Scientist: The binder covers a patch of strands and loops on a DUF2147 domain-containing protein from Candidatus Paracaedibacteraceae, along with an exposed hydrophobic stretch beside it.

The target is: MKTFFSMILMTGAVFAFNPEGYWFTANNDAKVHITKRGDALFGTIVDLKEKCRDGKPKVDMETNQPTIGLEIVKNFKPDGENRWAEGTVRDPKEGKTYSGTIEMPNDNQLHLRGFVGIELFGRTSEWHRATKDAKIPGSESDTTCSK

The 94-residue starting minibinder is: DSMFFSYTPEERREVKELAERLAEGPEELRDFLRSLRREFGLPREPRARRRAIKLFEDIAEELIRIFELFGYSEEFIEEAAEILEDFLEELRRQ

Backbone model:
């Protein structure tokens, strides 16, 4: 009986899910590449479901930087097992930066919670693991925005 | 509006219920703001005070976005914005 409890605790103690890799964001609007610098997480948009607006590549609403290539996930620091906090996430469509937390319930899901002001106003974005070469579901063919 | 974020059904319900309470009358919004001021305080020290005022500015901005999300009229939102700005001006004067 004590051995049975010990084995359950040991299996429940396997906690090292890897946040690095490629992720499809909620609603499949973007593909993000998450990497570590030290122990902190950073993430860059590598693709968009809709790449163009008015025949031109989409840009951050405030800064006019191209959305593809934009580092939107910044400096999420470890805050327990499979949890990161004190980071920021930028929404280039709004041109706004949120305070955030990240949690991984398993190796294939990443829950990003963003809030402005107080956590009562927090919103959650559920991201799903993708392979490097996977295309965003429902995206258009690989057409450039050039005229 | 947001590229990544949306409320979960539970989050949406909670935020909608808050909006409904605050929309029962202008005193409900004022009372909510007073309760937040009591909870968070307004520090004496200049840097801490500036951070506290920023927090209230962020809260005010998010409340307006919440009223917009749930389809409150332009007239209601303008009235709410006046209440919020009066509150912020009072904080800045102190």
């Amino acid at each position: 009986m004590k051995t049975f409890f010990s084995m359950i605790l040991m299996t429940g103690a396997v906690f090292a899910f890897n946040p690095e890799g490629y992720w499809f964001t909620a609603n499949n609007d973007a593909k993000v590449h998450i990497t570590k610098r030290g122990d902190a997480l950073f993430g860059t948009i590598v693709d968009l479901k809709e790449k163009c607006r008015d025949g031109k590549p989409k840009v951050d609403m405030e800064t006019n930087q191209p959305t593809i290539g934009l580092e939107i996930v910044k400096n999420f620091k470890p805050d327990g097992e499979n949890r990161w906090a004190e980071g920021t996430v930028r929404d280039p469509k709004e041109g706004k930066t949120y305070s955030g937390t990240i949690e991984m319930p398993n190796d294939n899901q990443l829950h990003l919670r963003g809030f402005v002001g107080i956590e009562l106003f927090g919103r959650t974005s559920e991201w799903h693991r993708a392979t490097k070469d996977a295309k965003i579901p429902g995206s258009e063919s690989d057409t450039t925005c050039s005229k | 509006d947001s590229m990544f974020f949306s409320y979960t059904p539970e989050e949406r319900r909670e935020v909608k219920e808050l909006a409904e309470r605050l929309a029962e009358g202008p005193e409900e919004l004022r009372d909510f703001l007073r309760s937040l001021r009591r909870e968070f305080g307004l520090p004496r020290e200049p840097r801490a005070r500036r951070r506290a005022i920023k927090l209230f500015e962020d809260i005010a901005e998010e409340l307006i976005r919440i009223f917009e999300l749930f389809g409150y009229s332009e007239e209601f939102i303008e009235e709410a914005a006046e209440i919020l700005e009066d509150f912020l001006e009072e904080l800045r004067r102190q």

How do they meet?

Colleague: Every structure and binding outcome here is computed, not measured. The binder's N-terminal loop lies along the target's strands, with F5 against target V89 and L112. Its helices surround the target's stretch from V116 to F121.

Scientist: What happens with F5Y, L55V and E62L together?

Colleague: Predicted affinity falls sharply, and no reliable pose emerges. Originally, F5 fills a partly hydrophobic site, L55 in helix 3 touches target G117, and E62 forms a salt bridge with target R123. Leucine cannot make that bridge, but any of the mutations could be responsible.

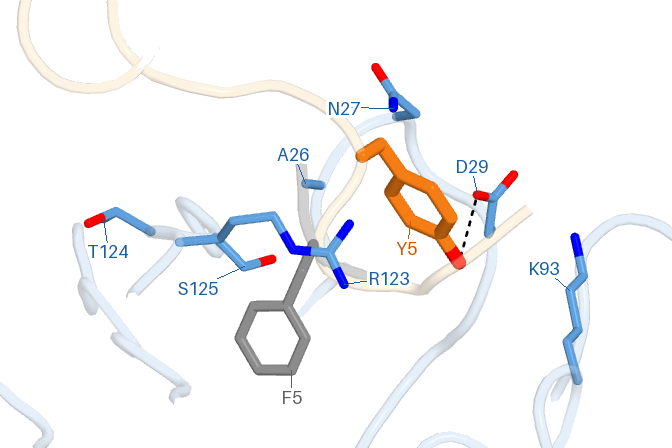
F5Y near target R123, T124 and S125, with the old side chain gray, the new one orange and target residues blue. Each close-up shows one of several predicted models, with close polar atoms joined by dashes; a bond that most other predictions lack is treated as absent in the text.

Scientist: And D1I, at the binder's tip?

Colleague: Predicted affinity is essentially unchanged, so the baseline stays. Aspartate only grazes target K93 and E94, whereas isoleucine rests against target L48. Binder S2 loses its hydrogen bond to target D91, perhaps offsetting the gain.

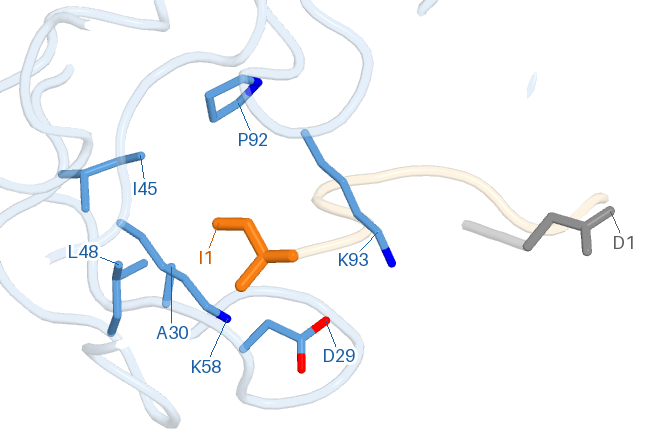
D1I near target L48, P92 and K93, with the old binder overlaid on the new pose.

Scientist: What about E14A in helix 1?

Colleague: Predicted affinity increases, making this the baseline. Glutamate has no stable target contact, and alanine just brushes target L120. Binder S6 gains a backbone-to-backbone hydrogen bond with target T124, and E11 now packs against target R113. Removing a charge near a hydrophobic patch may let the binder settle closer.

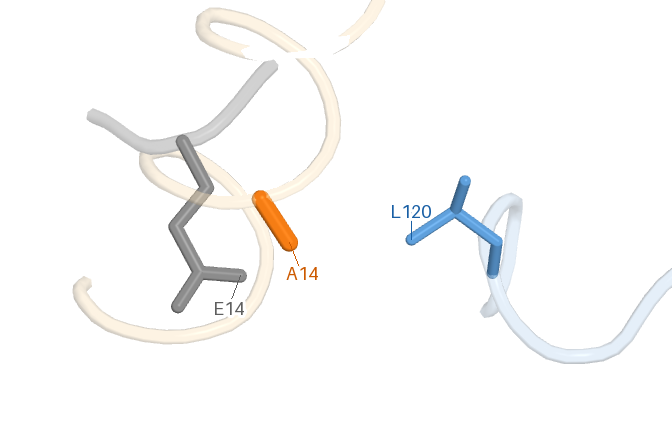
E14A beside target L120.

Scientist: Staying in that helix, E11D with L18V?

Colleague: The pair is computed to be unfavorable and is dropped. D11 keeps the salt bridge to target R113 and a hydrogen bond to T124, but loses the packing against R113 and R123 and the bond to T124's backbone. V18 still touches target L120 and F121. Both side chains are shorter, so reach may matter.

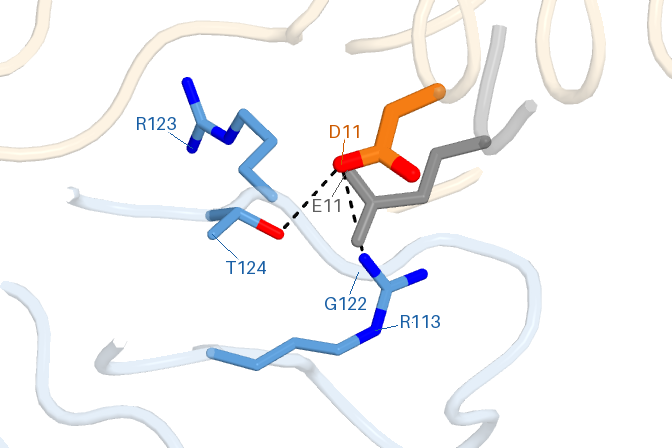
E11D with target R113, R123 and T124.

Scientist: How does M3D with L18F fare?

Colleague: Predicted affinity is higher, and both mutations are carried forward. In the loop, position 3 trades contacts with target D29, D91 and P92 for a backbone hydrogen bond to N27, and its neighbors rearrange. F18 meets target L120 and F121 as leucine does, with a broad ring suited to such greasy partners. Either mutation could account for the gain.

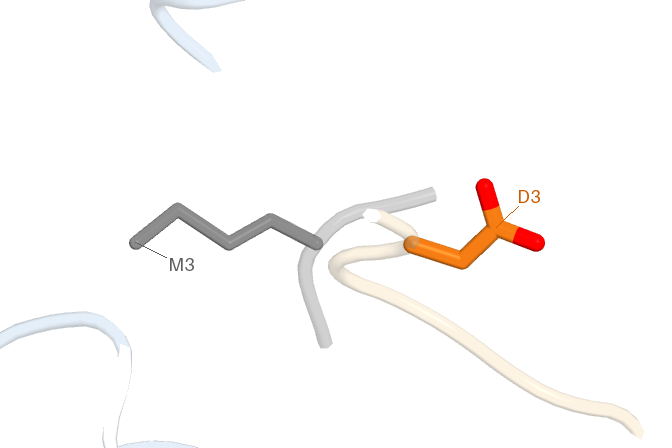
M3D, with the old binder overlaid on the new pose and no target residue near enough to draw.

Scientist: Suppose we add S2A, F4H and E39R.

Colleague: Predicted affinity rises, giving a new baseline. Position 2 switches its backbone hydrogen bond from target K93 to T25 and packs against P92. H4 gives up phenylalanine's contacts, including target I72, V89 and W127, for polar N27, while keeping the backbone bond to S125. Binder D3 gains a hydrogen bond to target A26's backbone. In helix 2, R39 skims target G117, where glutamate has no lasting contact. The loop's new fit may help, though no mutation is isolated.

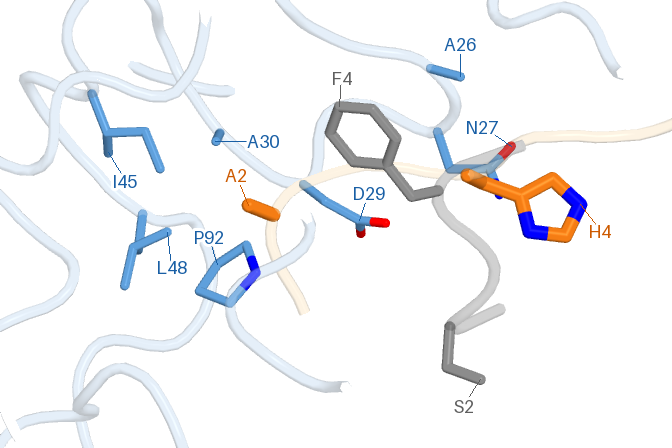
F4H and S2A near target A26, N27 and P92.

Scientist: What do E11D, F40S and I59V do?

Colleague: Predicted affinity decreases steeply, with no dependable pose. In the baseline, E11 pairs with target R113, F40 grazes G117, and I59 lies against G117 and I118. Shrinking them all could loosen both the interface and the binder's helical packing.

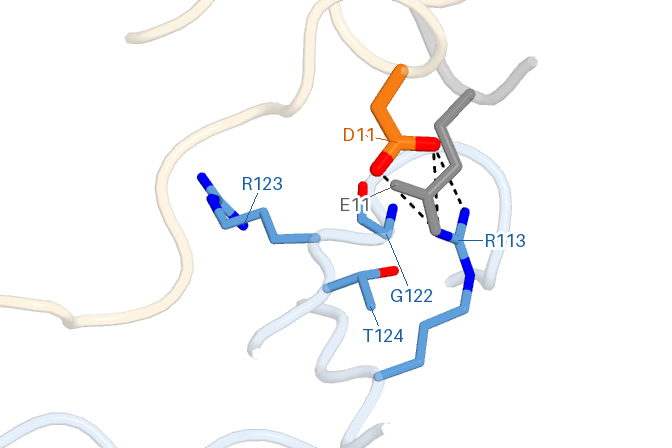
E11D beside target R113, G122, R123 and T124.

Scientist: And F5Y combined with D58N and L63G?

Colleague: This variant is computed to be strongly unfavorable, and its placement is uncertain. It alters F5's site on the strands, D58's contact with target V116, and L63's with F121. Glycine removes a hydrophobic side chain and tends to destabilize helices, which could contribute.

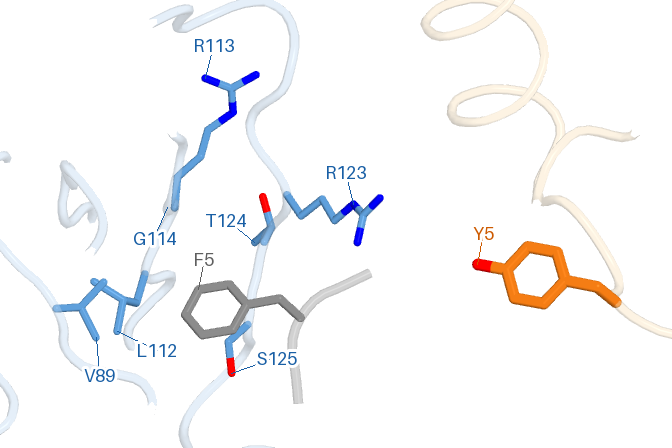
F5Y near target V89, L112 and R123, with the variant overlaid on the earlier pose.

Scientist: What if F5Y comes with F18I?

Colleague: Predicted affinity is far lower, again without a trustworthy pose. Isoleucine removes the ring facing target L120 and F121. Tyrosine's hydroxyl may be hard to accommodate near target V89 and L112. That fits every F5Y variant, though each carries other mutations.

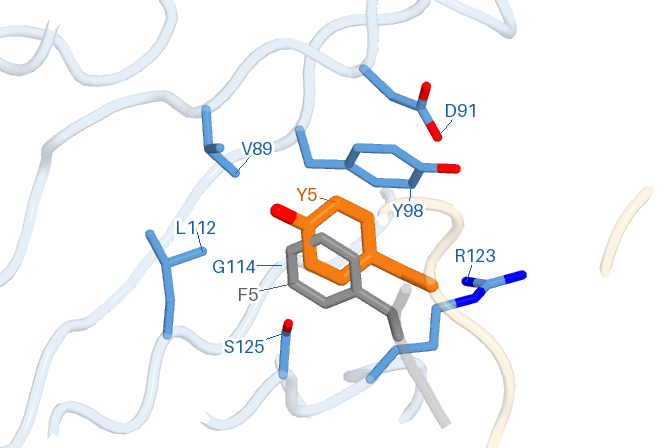
F5Y among target V89, D91, Y98 and L112.

Scientist: How about F40Y alone, in helix 2?

Colleague: Predicted affinity falls a long way. Phenylalanine only grazes target G117, while tyrosine hydrogen-bonds to its backbone. But binder D3 loses its contacts with target T25 and A26, and H4 leaves N27. The local contacts don't explain those distant losses. An extra hydrogen bond is no guarantee of improvement.

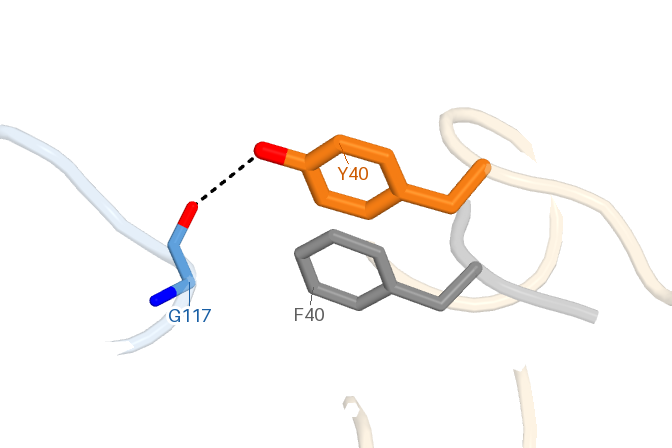
F40Y beside target G117.

Scientist: In helix 3, E61D with L63R?

Colleague: There is a large decrease in predicted affinity, and no pose is reliable. Baseline E61 forms a salt bridge with target K96, which aspartate may struggle to reach. Arginine puts a charge where L63 offers a hydrophobic surface to target F121.

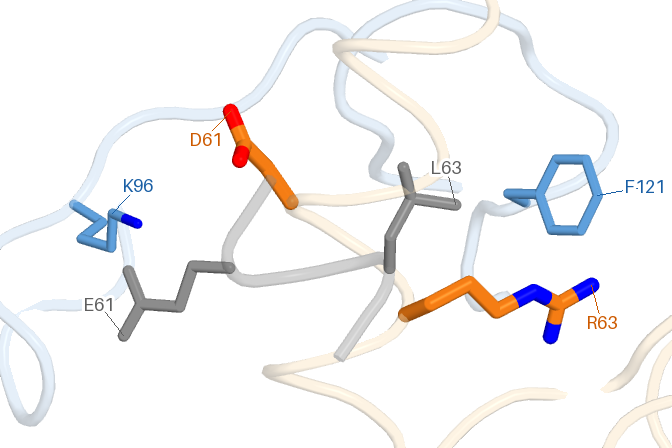
L63R and E61D with target K96 and F121.

Scientist: What comes of Y7K, V15W and E62K?

Colleague: They are computed to be highly unfavorable, leaving the pose unresolved. Y7 in the loop lies against target R123 and E62 pairs with it, so lysines there could be repelled. Tryptophan also adds bulk where V15 lightly touches target L120 and F121.

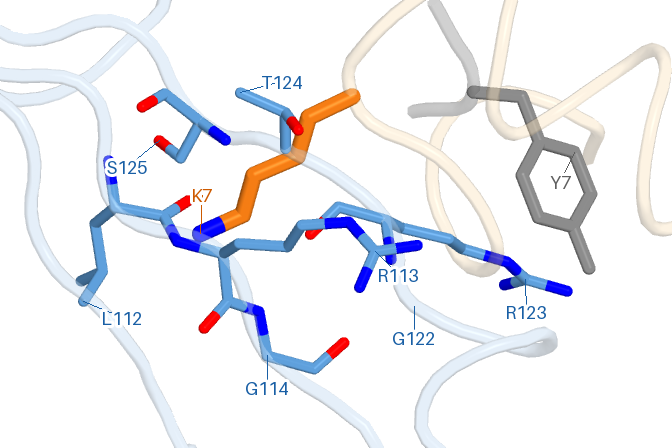
Y7K near target G122, R123 and T124, with the variant overlaid on the earlier pose.

Scientist: And E11H with L63Y?

Colleague: Predicted affinity is much lower, with no credible pose. Histidine lacks the negative charge that pairs E11 with target R113, and tyrosine may crowd L63's place against target F121.

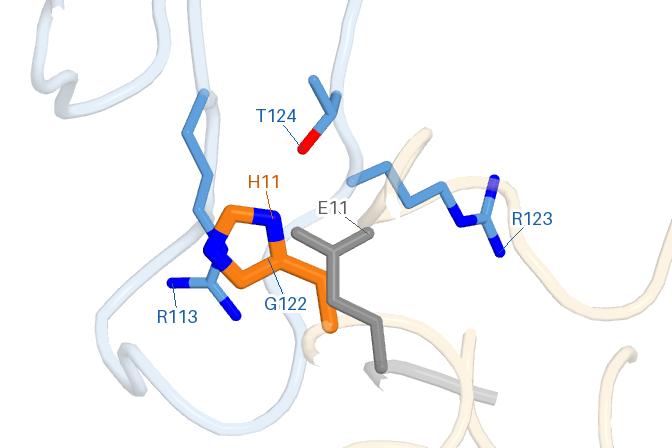
E11H near target R113, R123 and T124, with the variant overlaid on the earlier pose.

Scientist: Consider F40R with I59V.

Colleague: Predicted affinity decreases greatly. The binder shifts, and neither residue holds a target contact, giving up G117 and I118. The loop's hydrogen bonds to target T25 and A26 also go. F40 may matter mostly for the binder's own shape, since it touches the target so lightly.

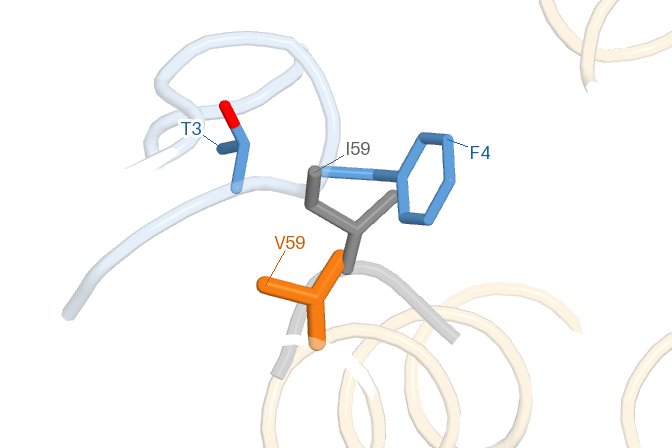
I59V near target T3 and F4, with the old binder overlaid on the new pose.

Scientist: What about D3F with F18Y?

Colleague: Predicted affinity is lower. F3 packs widely, including against target I72, V89 and L112, but aspartate's hydrogen bonds to target A26 and W127 disappear, as does H4's backbone bond to target S125. Y18 keeps target L120 and F121 as partners. The lost polar anchoring or the added hydroxyl may outweigh the extra packing.

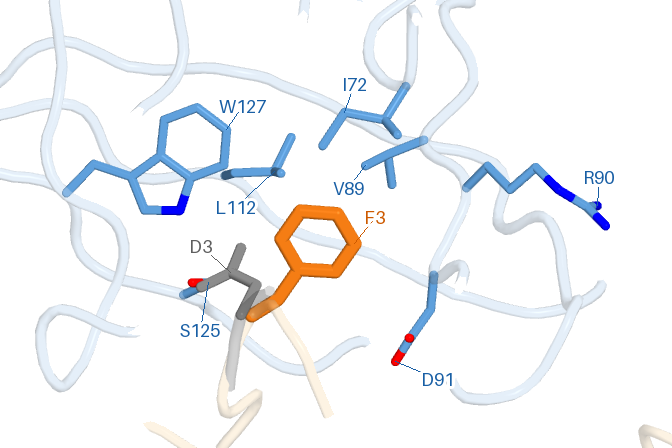
D3F among target I72, V89, L112 and W127.

Scientist: And I66M by itself, in helix 3?

Colleague: Predicted affinity falls substantially. Isoleucine sits firmly against target F121, whereas methionine only brushes it. Binder V15 gains packing on target L120, but D3 loses its bond to target A26. A rigid, branched side chain seems to support F121 better than a flexible one.

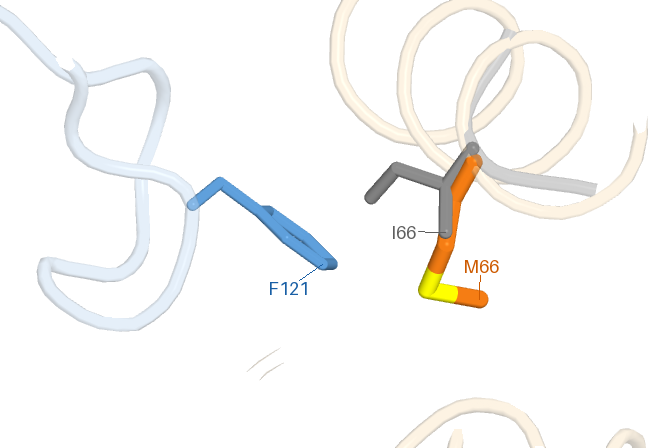
I66M beside target F121.

Scientist: How does V15I with F32V turn out?

Colleague: It is computed to be very unfavorable, and no convincing pose appears. F32 in helix 2 covers target I118, which valine may not reach. Isoleucine adds bulk at V15's light contact with target L120 and F121. Their effects can't be separated.

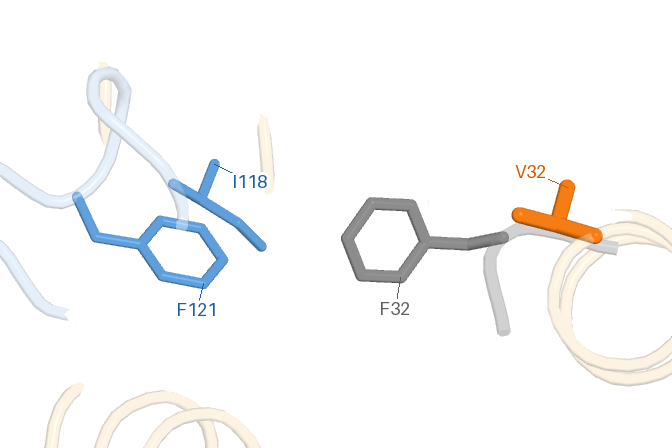
F32V near target I118 and F121, with the variant overlaid on the earlier pose.

Scientist: Which design comes out best overall?

Colleague: The one carrying S2A, M3D, F4H, E14A, L18F and E39R. Its predicted affinity is far higher than the starting design's, and its interface is modelled with confidence.

Its sequence is: DADHFSYTPEERRAVKEFAERLAEGPEELRDFLRSLRRRFGLPREPRARRRAIKLFEDIAEELIRIFELFGYSEEFIEEAAEILEDFLEELRRQ

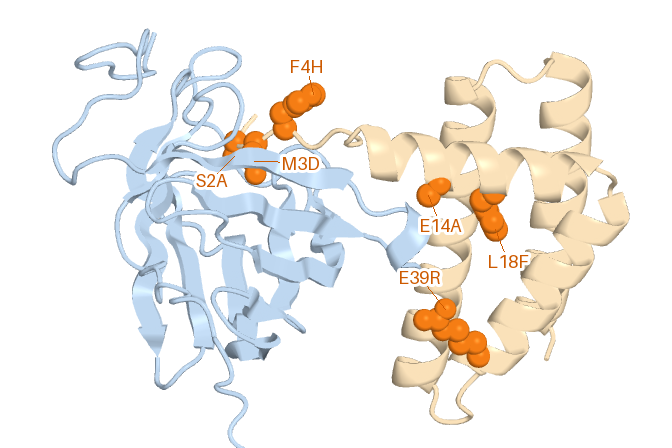
The final complex, with the target pale blue, the binder pale orange and side chains differing from the start as orange spheres.

Scientist: So what does this target want from a binder?

Colleague: The predictions favor a loop anchored by hydrogen bonds from A2, D3, H4 and S6, with phenylalanine at position 5 against target V89 and L112. They favor glutamates at 11, 61 and 62, facing target R113, K96 and R123 respectively, and alanine over glutamate at 14. Hydrophobic F18, L63 and I66 surround target F121, while F32, L36 and I59 cover I118.

The clearest mutations to avoid are F40Y and I66M, each computed to be costly alone. More tentatively, since the evidence comes from combinations, the predictions disfavor tyrosine at 5, shortening or replacing those glutamates, and shrinking or charging the hydrophobic residues around target I118 and F121.